# Mutations in a Minibinder Against a Lysophospholipid Acyltransferase Family Protein

The target was a lysophospholipid acyltransferase family protein from a Gemmatimonadaceae bacterium.

Target sequence: MNESARDRRRARRIEWSVRAGLVAFRALASTWRINEVNGGVIRRLRASRQPFILAFWHGRMLPLLWHHRGQGINILVSEHGDGEIIARVAKALGCRTIRGSTSRGAERALLGLIRTVREGGEIAITPDGPRGPAESFATGALVVAQRSKAPVVTLAAGSSSAWRLKSWDGFMIPKPFARVTIAYGAPELFAEMSAREAAAHAPRMRSALAQLTTSADAGDVAH

Starting design, an 83-residue minibinder and the first reference: MSDDDDDSESRRKLFFYILLAILIFFIQLLFPESFEDSGVSFDEFSREFREILRDYEDGPDDVETRRRIMAKFRRLFKKYLVD

Folding the sequences together gives this model.
Amino acid sequence: MNESARDRRRARRIEWSVRAGLVAFRALASTWRINEVNGGVIRRLRASRQPFILAFWHGRMLPLLWHHRGQGINILVSEHGDGEIIARVAKALGCRTIRGSTSRGAERALLGLIRTVREGGEIAITPDGPRGPAESFATGALVVAQRSKAPVVTLAAGSSSAWRLKSWDGFMIPKPFARVTIAYGAPELFAEMSAREAAAHAPRMRSALAQLTTSADAGDVAH
Amino acid sequence: MSDDDDDSESRRKLFFYILLAILIFFIQLLFPESFEDSGVSFDEFSREFREILRDYEDGPDDVETRRRIMAKFRRLFKKYLVD
Repeated sequence: MNESARDRRRARRIEWSVRAGLVAFRALASTWRINEVNGGVIRRLRASRQPFILAFWHGRMLPLLWHHRGQGINILVSEHGDGEIIARVAKALGCRTIRGSTSRGAERALLGLIRTVREGGEIAITPDGPRGPAESFATGALVVAQRSKAPVVTLAAGSSSAWRLKSWDGFMIPKPFARVTIAYGAPELFAEMSAREAAAHAPRMRSALAQLTTSADAGDVAH
Repeated sequence: MSDDDDDSESRRKLFFYILLAILIFFIQLLFPESFEDSGVSFDEFSREFREILRDYEDGPDDVETRRRIMAKFRRLFKKYLVD
């Protein structure tokens, strides 16, 4: 079998995989009973035409991707995933992607994120991705916030019942008909400090996001 | 009508098992780095999933077959899900 025939077979397999995956995702997610808490934060930012940075744990991406579908949010995703699969999924869900990492040495991805926010875009970053460890808070989101002058909003998803994958992030799949809580933290600004000072907030921001996520799982988020 | 209820329930449960398997497959495609140290591989998951589907397709369309196939899916899921 020549390379051209092998490439065509691979392309068809990718397309079928994306179609099947999106059907499965939409079928499951349509059964979820979504409870949004403090969503007014991003609605007020949008009403004021202010861009913002969402920060959430990589393992909570599935319900968050569903809830934010069709909103044109730019999501930072790893360069190691298949770019064609990711682009097709993003298009189908009405979001955009920026490829890269916010971990040490990923300056190109950071610059792309900063530019996106300065142009009025909304971005989403997983501070513990793409390689973990789970619930570690890489400083890149805070550096982007400092440089772009946009607020960081912590974002959590919790579920009354869920499957968890054996992955570094315990990737969460809420079960059919689960109560899924989507919770937003208060906006945090870092523009009036140095990048080093902003980065020093990573432990505090880690704790805030972890607490919001635990509260979302319990269905007990303070307004 | 417990026989009709059993048939309907087994179809519904198997449908969700297949959806879950497709989702696990799909998440591995999107985030291969997440599974580098998990002790399982995407190729192995794909092979096992296809074998289960082929077994289902070769069998009769009845409750007992669906229950047997669901048991195979549960064994597959035990490899990939945290209890």

No binding was measured at any stage; the structures, contacts and effects described here all came from a structure prediction model.

1. Round 1 tested the mutation Leu19 to Phe, in the binder's first helix. It was computed to be neutral, and the starting design remained the reference. Leu19 had rested against Ala24 of the target. Phe19 kept that contact and added target residues Ala27 and Leu28. The larger aromatic ring therefore covered more of this hydrophobic surface, but the added contact brought no predicted gain.

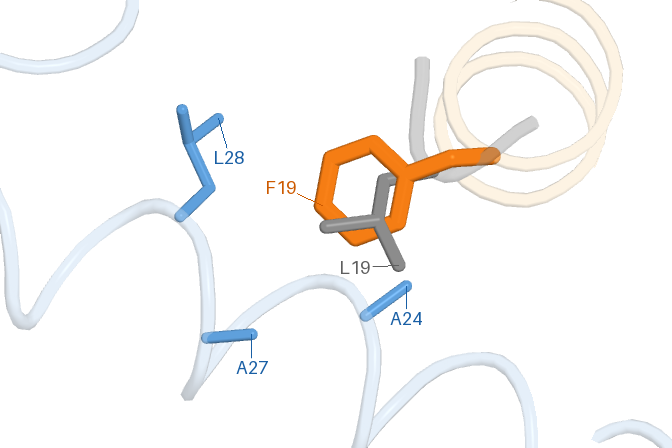
Close-up of Leu19 to Phe, with the old side chain in gray, the new one in orange and target residues Ala24, Ala27 and Leu28 in blue. In every panel, a dashed line is a polar contact in that particular model; the text follows the consensus of the predictions, so the two can differ.

2. In round 2, the mutation was Val40 to Leu, in a loop of the binder beyond the first helix. The change was computed to be favorable, so Leu40 was carried forward in a new reference. Val40 had made no lasting contact with the target, whereas Leu40 lay against Lys166. The longer side chain probably helped by reaching the aliphatic part of that lysine. The model also lost a salt bridge between the binder's Glu36 and the target's Arg131, so the gain did not depend on keeping every older contact.

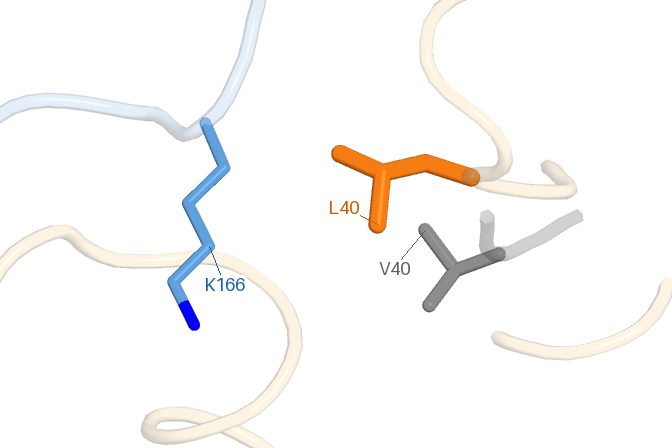
Close-up of Val40 to Leu, with target residue Lys166.

3. The mutation in round 3 was Ile24 to Lys, in the first helix. The model computed it to be strongly unfavorable, and the reference kept Ile24. Both side chains touched Leu165 of the target, so the listed contact alone did not separate them. The likely reason is charge: isoleucine is hydrophobic and suits a leucine neighbor, while lysine brings a positive charge to the same place with no acidic partner among its modelled contacts.

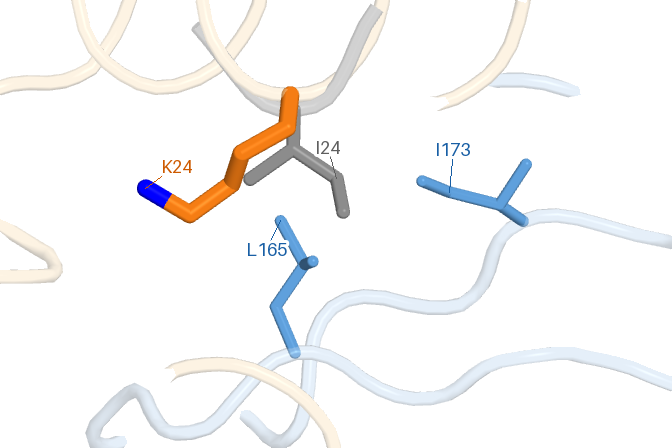
Close-up of Ile24 to Lys, with target residues Leu165 and Ile173.

4. Round 4 introduced the mutation Leu81 to Met, in the loop at the binder's C-terminal end. Its effect was computed to be negligible, and Leu81 stayed in the reference. Leu81 had lain against Trp163 and Leu165 of the target, and Met81 touched the same two residues. Both side chains are hydrophobic and similar in size, which probably explains why one could stand in for the other.

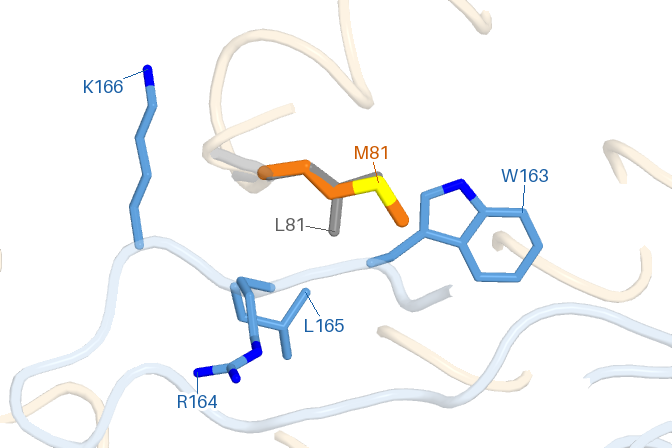
Close-up of Leu81 to Met, with target residues Trp163, Arg164, Leu165 and Lys166.

5. For round 5, the mutation was Phe25 to Tyr, in the first helix of the binder. It was computed to be neutral, leaving the reference unchanged. The binder's Phe25 had only grazed Ser17 of the target, and Tyr25 did no more. The added hydroxyl formed no modelled hydrogen bond with the target. With so little contact before or after, a small effect is unsurprising.

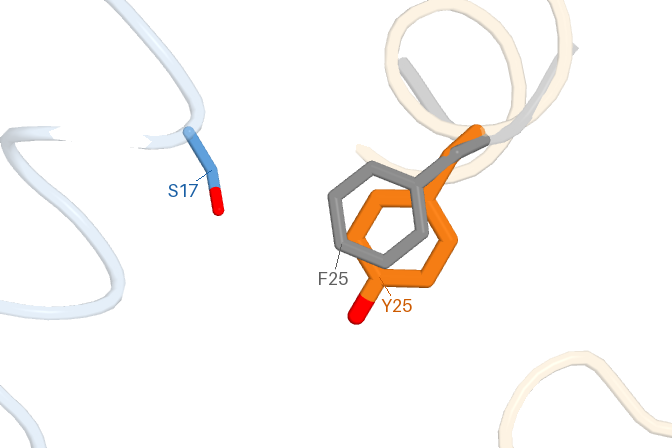
Close-up of Phe25 to Tyr, with target residue Ser17.

6. Round 6 returned to position 19 with the mutation Leu19 to Met. This too was computed to be neither favorable nor unfavorable, and Leu19 was retained in the reference. Leucine had touched the target's Ala24; methionine touched Ala24 and also Val23. As with Phe19, a different hydrophobic side chain found slightly more surface without a predicted benefit. Position 19 thus appeared tolerant of hydrophobic side chains of different shapes.

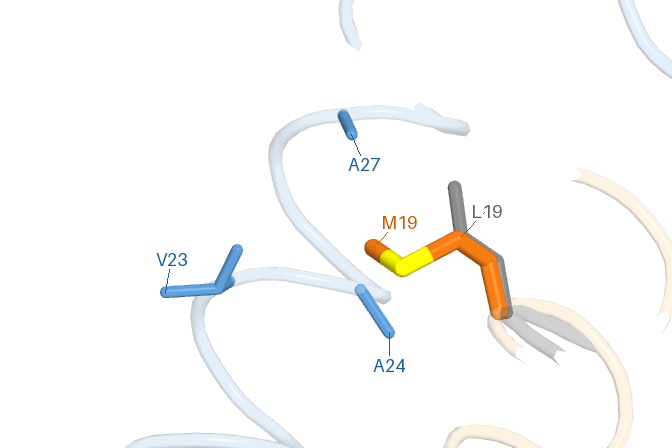
Close-up of Leu19 to Met, with target residues Val23, Ala24 and Ala27.

7. The next mutation, in round 7, was Leu23 to Glu, again in the first helix. The computed effect was close to nil, and the reference still carried Leu23. Leu23 had rested on the target's Phe25. Glu23 remained against that phenylalanine, and its side chain formed a hydrogen bond to the phenylalanine's backbone. This polar contact may have offset the loss of a hydrophobic side chain, although contacts made by other binder residues shifted as well.

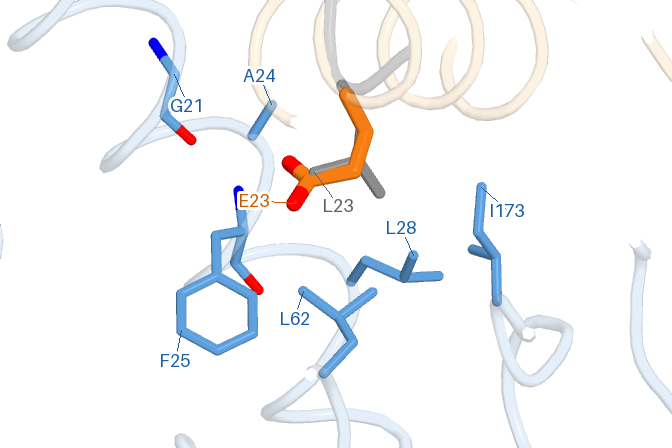
Close-up of Leu23 to Glu, with target residues Gly21, Ala24, Phe25, Leu28, Leu62 and Ile173.

8. Round 8 examined the mutation Glu33 to Arg, in the loop that follows the first helix. It was computed to be neutral, and Glu33 stayed in the reference. Glu33 had been busy: its side chain formed hydrogen bonds to His58 and Ser78 of the target, its backbone bonded to Trp168, and it also touched His80 and Pro130. Arg33 lost these contacts and sat near the target's Arg131, a residue of like charge. That would ordinarily suggest a penalty, so the contacts do not explain the neutral result.

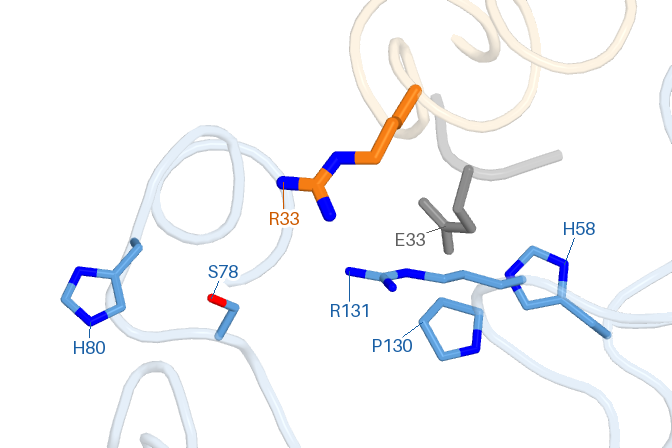
Close-up of Glu33 to Arg, with target residues His58, Ser78, His80, Pro130 and Arg131.

9. Leu20 to Phe, in the first helix, was the mutation of round 9. No clear change was computed, whether favorable or unfavorable, and the reference kept Leu20. Both leucine and phenylalanine lay against Trp163 of the target. An aromatic ring is a reasonable partner for tryptophan, and this shared hydrophobic contact may account for the similar result. Elsewhere, the binder's Ile24 and Ile27 lost contact with Leu165, while its Asp37 gained a salt bridge with Arg131.

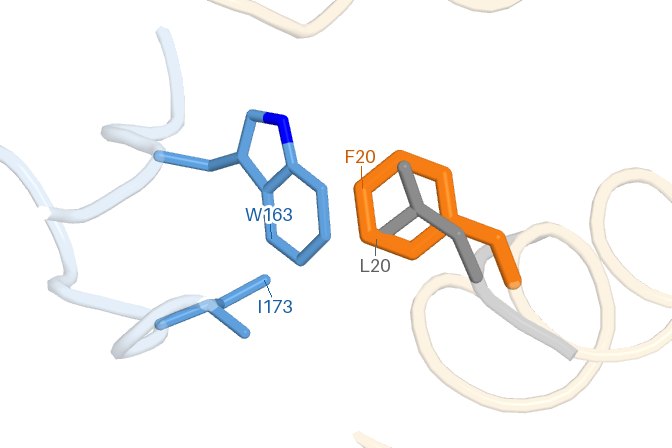
Close-up of Leu20 to Phe, with target residues Trp163 and Ile173.

10. In round 10, the first helix received the mutation Phe26 to Gln. It was computed to be favorable, and Gln26 joined Leu40 in a new reference. Phe26 had touched Gly21, Leu22 and Val89 of the target. Gln26 kept only the contact with Gly21 but formed a side-chain hydrogen bond to Ser17. A polar side chain probably suited this serine better than an aromatic ring, enough to repay the lost hydrophobic contact. The binder's Phe16 also gained contacts with Leu28, Thr31 and Phe177, which may have contributed.

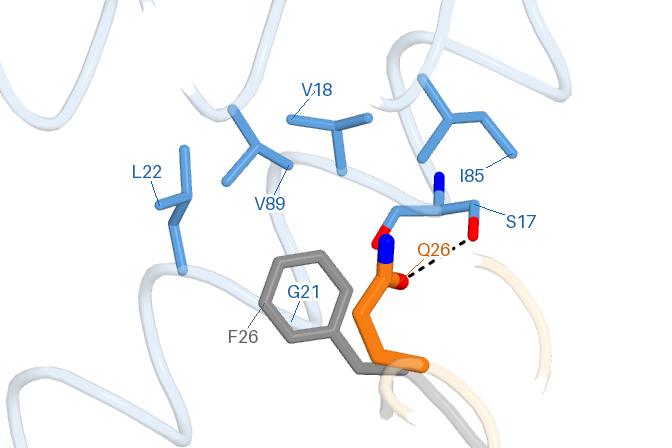
Close-up of Phe26 to Gln, with target residues Ser17, Val18, Gly21, Leu22, Ile85 and Val89.

11. Round 11 turned to the loop after the first helix, with the mutation Phe31 to Ser. This was computed to be strongly unfavorable, so Phe31 stayed in the reference. Phe31 had lain against His58, Met61 and Phe171 of the target, whereas Ser31 held no lasting contact with any of them. The small, polar serine probably could not replace the hydrophobic bulk of phenylalanine. The hydrogen bond between Gln26 and the target's Ser17 was also lost.

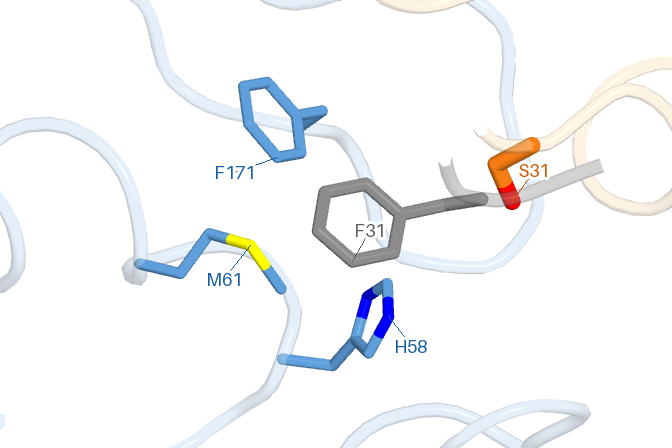
Close-up of Phe31 to Ser, with target residues His58, Met61 and Phe171.

12. The same position was revisited in round 12 with the mutation Phe31 to Val. Here the computed effect was neutral, and the reference was not changed. Val31 still touched His58, Met61 and Phe171, the same target residues as phenylalanine. Taken with the serine result, this suggests that position 31 needs a hydrophobic side chain able to keep these contacts, though not necessarily an aromatic one.

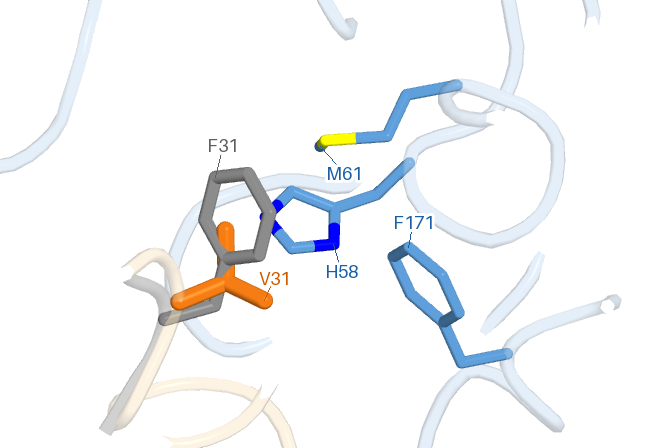
Close-up of Phe31 to Val, with target residues His58, Met61 and Phe171.

13. Round 13 brought the mutation Leu81 to Trp, in the C-terminal loop. The model computed it to be strongly unfavorable, and Leu81 was kept. Trp81 retained the contacts with the target's Trp163 and Leu165 and added Arg164, so local contact was not lacking. Its much greater size may have been hard to accommodate. Away from the mutation, the binder's Phe16 lost its contacts with Leu28, Thr31 and Phe177.

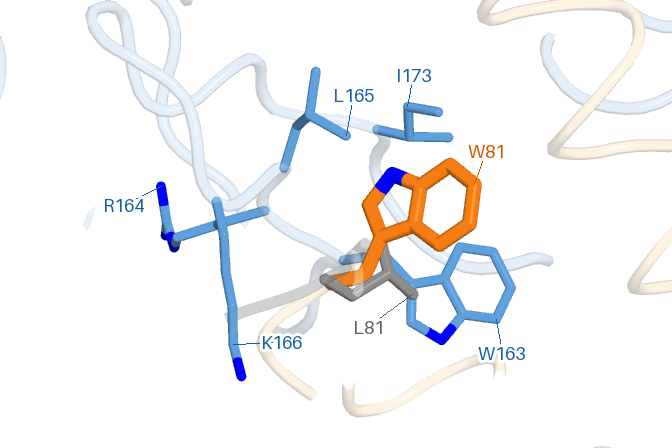
Close-up of Leu81 to Trp, with target residues Trp163, Arg164, Leu165, Lys166 and Ile173.

14. Leu20 to Met, in the first helix, was the mutation in round 14. It was computed to be strongly unfavorable, and the reference held on to Leu20. Leu20 had touched Trp163 and Ile173 of the target; Met20 touched only Trp163. The binder's modelled placement also shifted, and Phe16 exchanged its contacts with Leu28, Thr31 and Pro176 for one with Trp163. Since methionine is also hydrophobic, the contacts do not show why so modest a change had so large an effect.

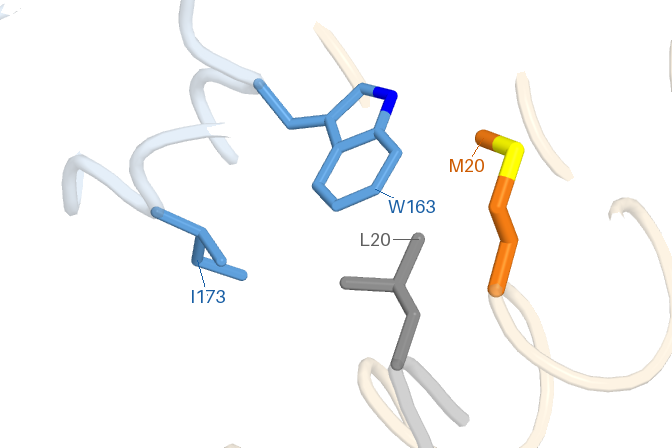
Close-up of Leu20 to Met, with target residues Trp163 and Ile173.

15. The mutation of round 15 was Leu81 to Tyr, in the C-terminal loop. Like Trp81, it was computed to be strongly unfavorable, and the reference remained as it was. Tyr81 touched Trp163 and Leu165 of the target, just as leucine had, while the neighboring Val82 lost its side-chain contact with Arg164. Methionine had been neutral here, so the bulk of the aromatic side chains is a plausible common problem.

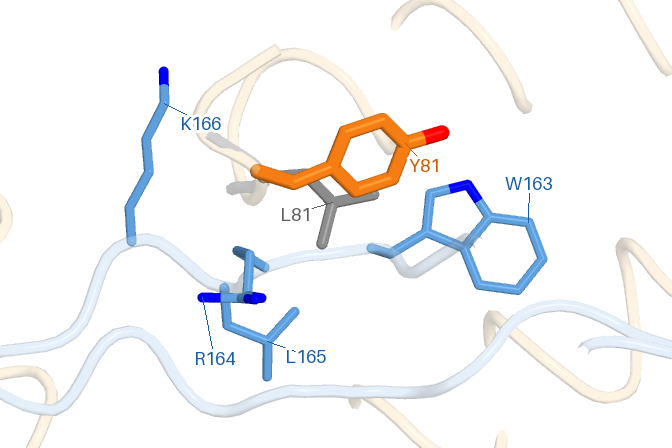
Close-up of Leu81 to Tyr, with target residues Trp163, Arg164, Leu165 and Lys166.

16. Round 16 applied the mutation Gln26 to His, at the first-helix position changed earlier. It was computed to be neutral, and Gln26 stayed. Both side chains formed a hydrogen bond to the side chain of the target's Ser17 and touched Gly21; His26 also bonded to the serine's backbone. The shared polar character probably explains the similar results. The binder's Leu29 and Leu30 lost contact with Ile85, which may have offset the extra bond.

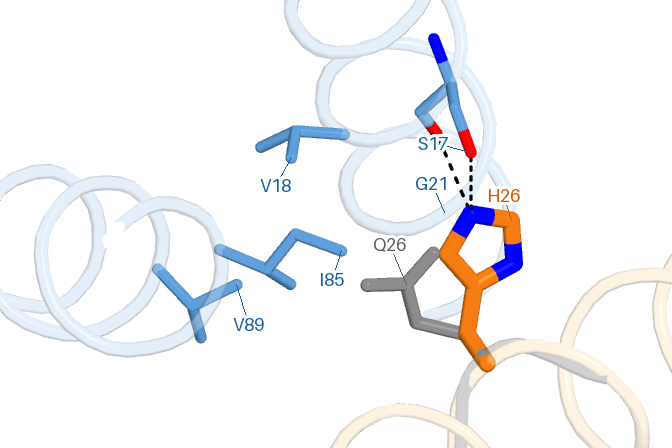
Close-up of Gln26 to His, with target residues Ser17, Val18, Gly21, Ile85 and Val89.

17. In round 17, the loop after the first helix carried the mutation Glu33 to Ser. The result was computed to be strongly unfavorable, and Glu33 was retained. Its side chain had bonded to Ser78 of the target and touched His80, Pro130 and Arg131. Ser33 instead bonded through its side chain to the backbone of Pro130, and through its own backbone to Trp168. Loss of the negative charge cannot by itself explain the result, because Arg33 had been neutral in the earlier reference. Losses at Gln26 and Glu36 further blur the cause.

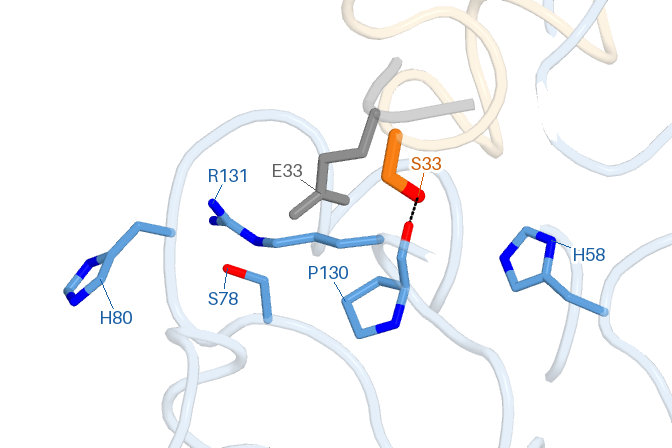
Close-up of Glu33 to Ser, with target residues His58, Ser78, His80, Pro130 and Arg131.

18. Round 18 tried the mutation Ile22 to Leu, in the first helix. It was computed to be unfavorable, though less severely than the serine mutation before it, and Ile22 was kept. Ile22 had touched Ala20 and Ala24 of the target, while Leu22 touched only Ala24. The two side chains are equally hydrophobic in broad terms but differ in shape, which may explain the lost contact. Gln26 also lost its hydrogen bond to Ser17.

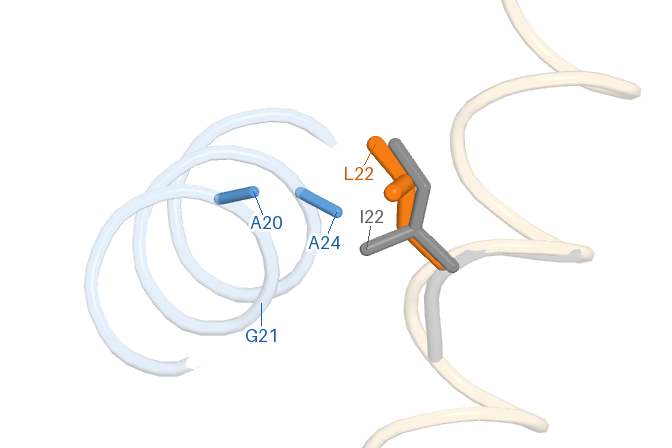
Close-up of Ile22 to Leu, with target residues Ala20, Gly21 and Ala24.

The best design overall was the reference from round 10, carrying Val40 to Leu and Phe26 to Gln. It was computed to be favorable relative to the starting design, with a confidently predicted interface.

Final design: MSDDDDDSESRRKLFFYILLAILIFQIQLLFPESFEDSGLSFDEFSREFREILRDYEDGPDDVETRRRIMAKFRRLFKKYLVD

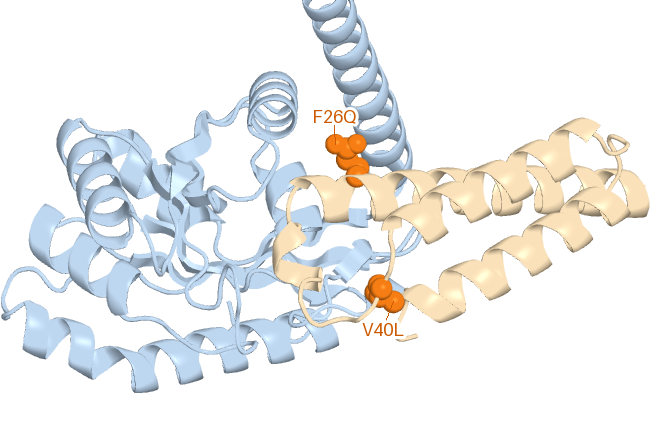
The whole final complex, with the target in pale blue, the binder in pale orange and the side chains that differ from the start as orange spheres.

The predictions favor a binder whose first helix is mainly hydrophobic toward the target. Ile22 and Ile24 are best kept: leucine at 22 was unfavorable, and lysine at 24 strongly so. Leu20 is the safe choice facing Trp163 and Ile173; phenylalanine was neutral in an earlier reference, but methionine was strongly unfavorable in a later one. Positions 19, 23 and 25 were more forgiving of the mutations tried. Position 26 is the polar exception, where glutamine or histidine can bond to Ser17.

In the loop after the helix, position 31 needs a hydrophobic side chain against His58, Met61 and Phe171, and serine should be avoided. Glu33 is worth keeping for its contacts around Ser78 and His80, although the neutral arginine result leaves its exact role uncertain. Leucine at position 40 is favored for its contact with Lys166. At position 81, leucine or methionine suits Trp163 and Leu165, while the bulky tryptophan and tyrosine are best avoided. Finally, the backbones of Ser34, Lys78, Tyr80 and Val82 form hydrogen bonds with the target stretch from Arg164 to Trp168. These positions were not mutated, so keeping that arrangement is a sensible precaution rather than a tested rule.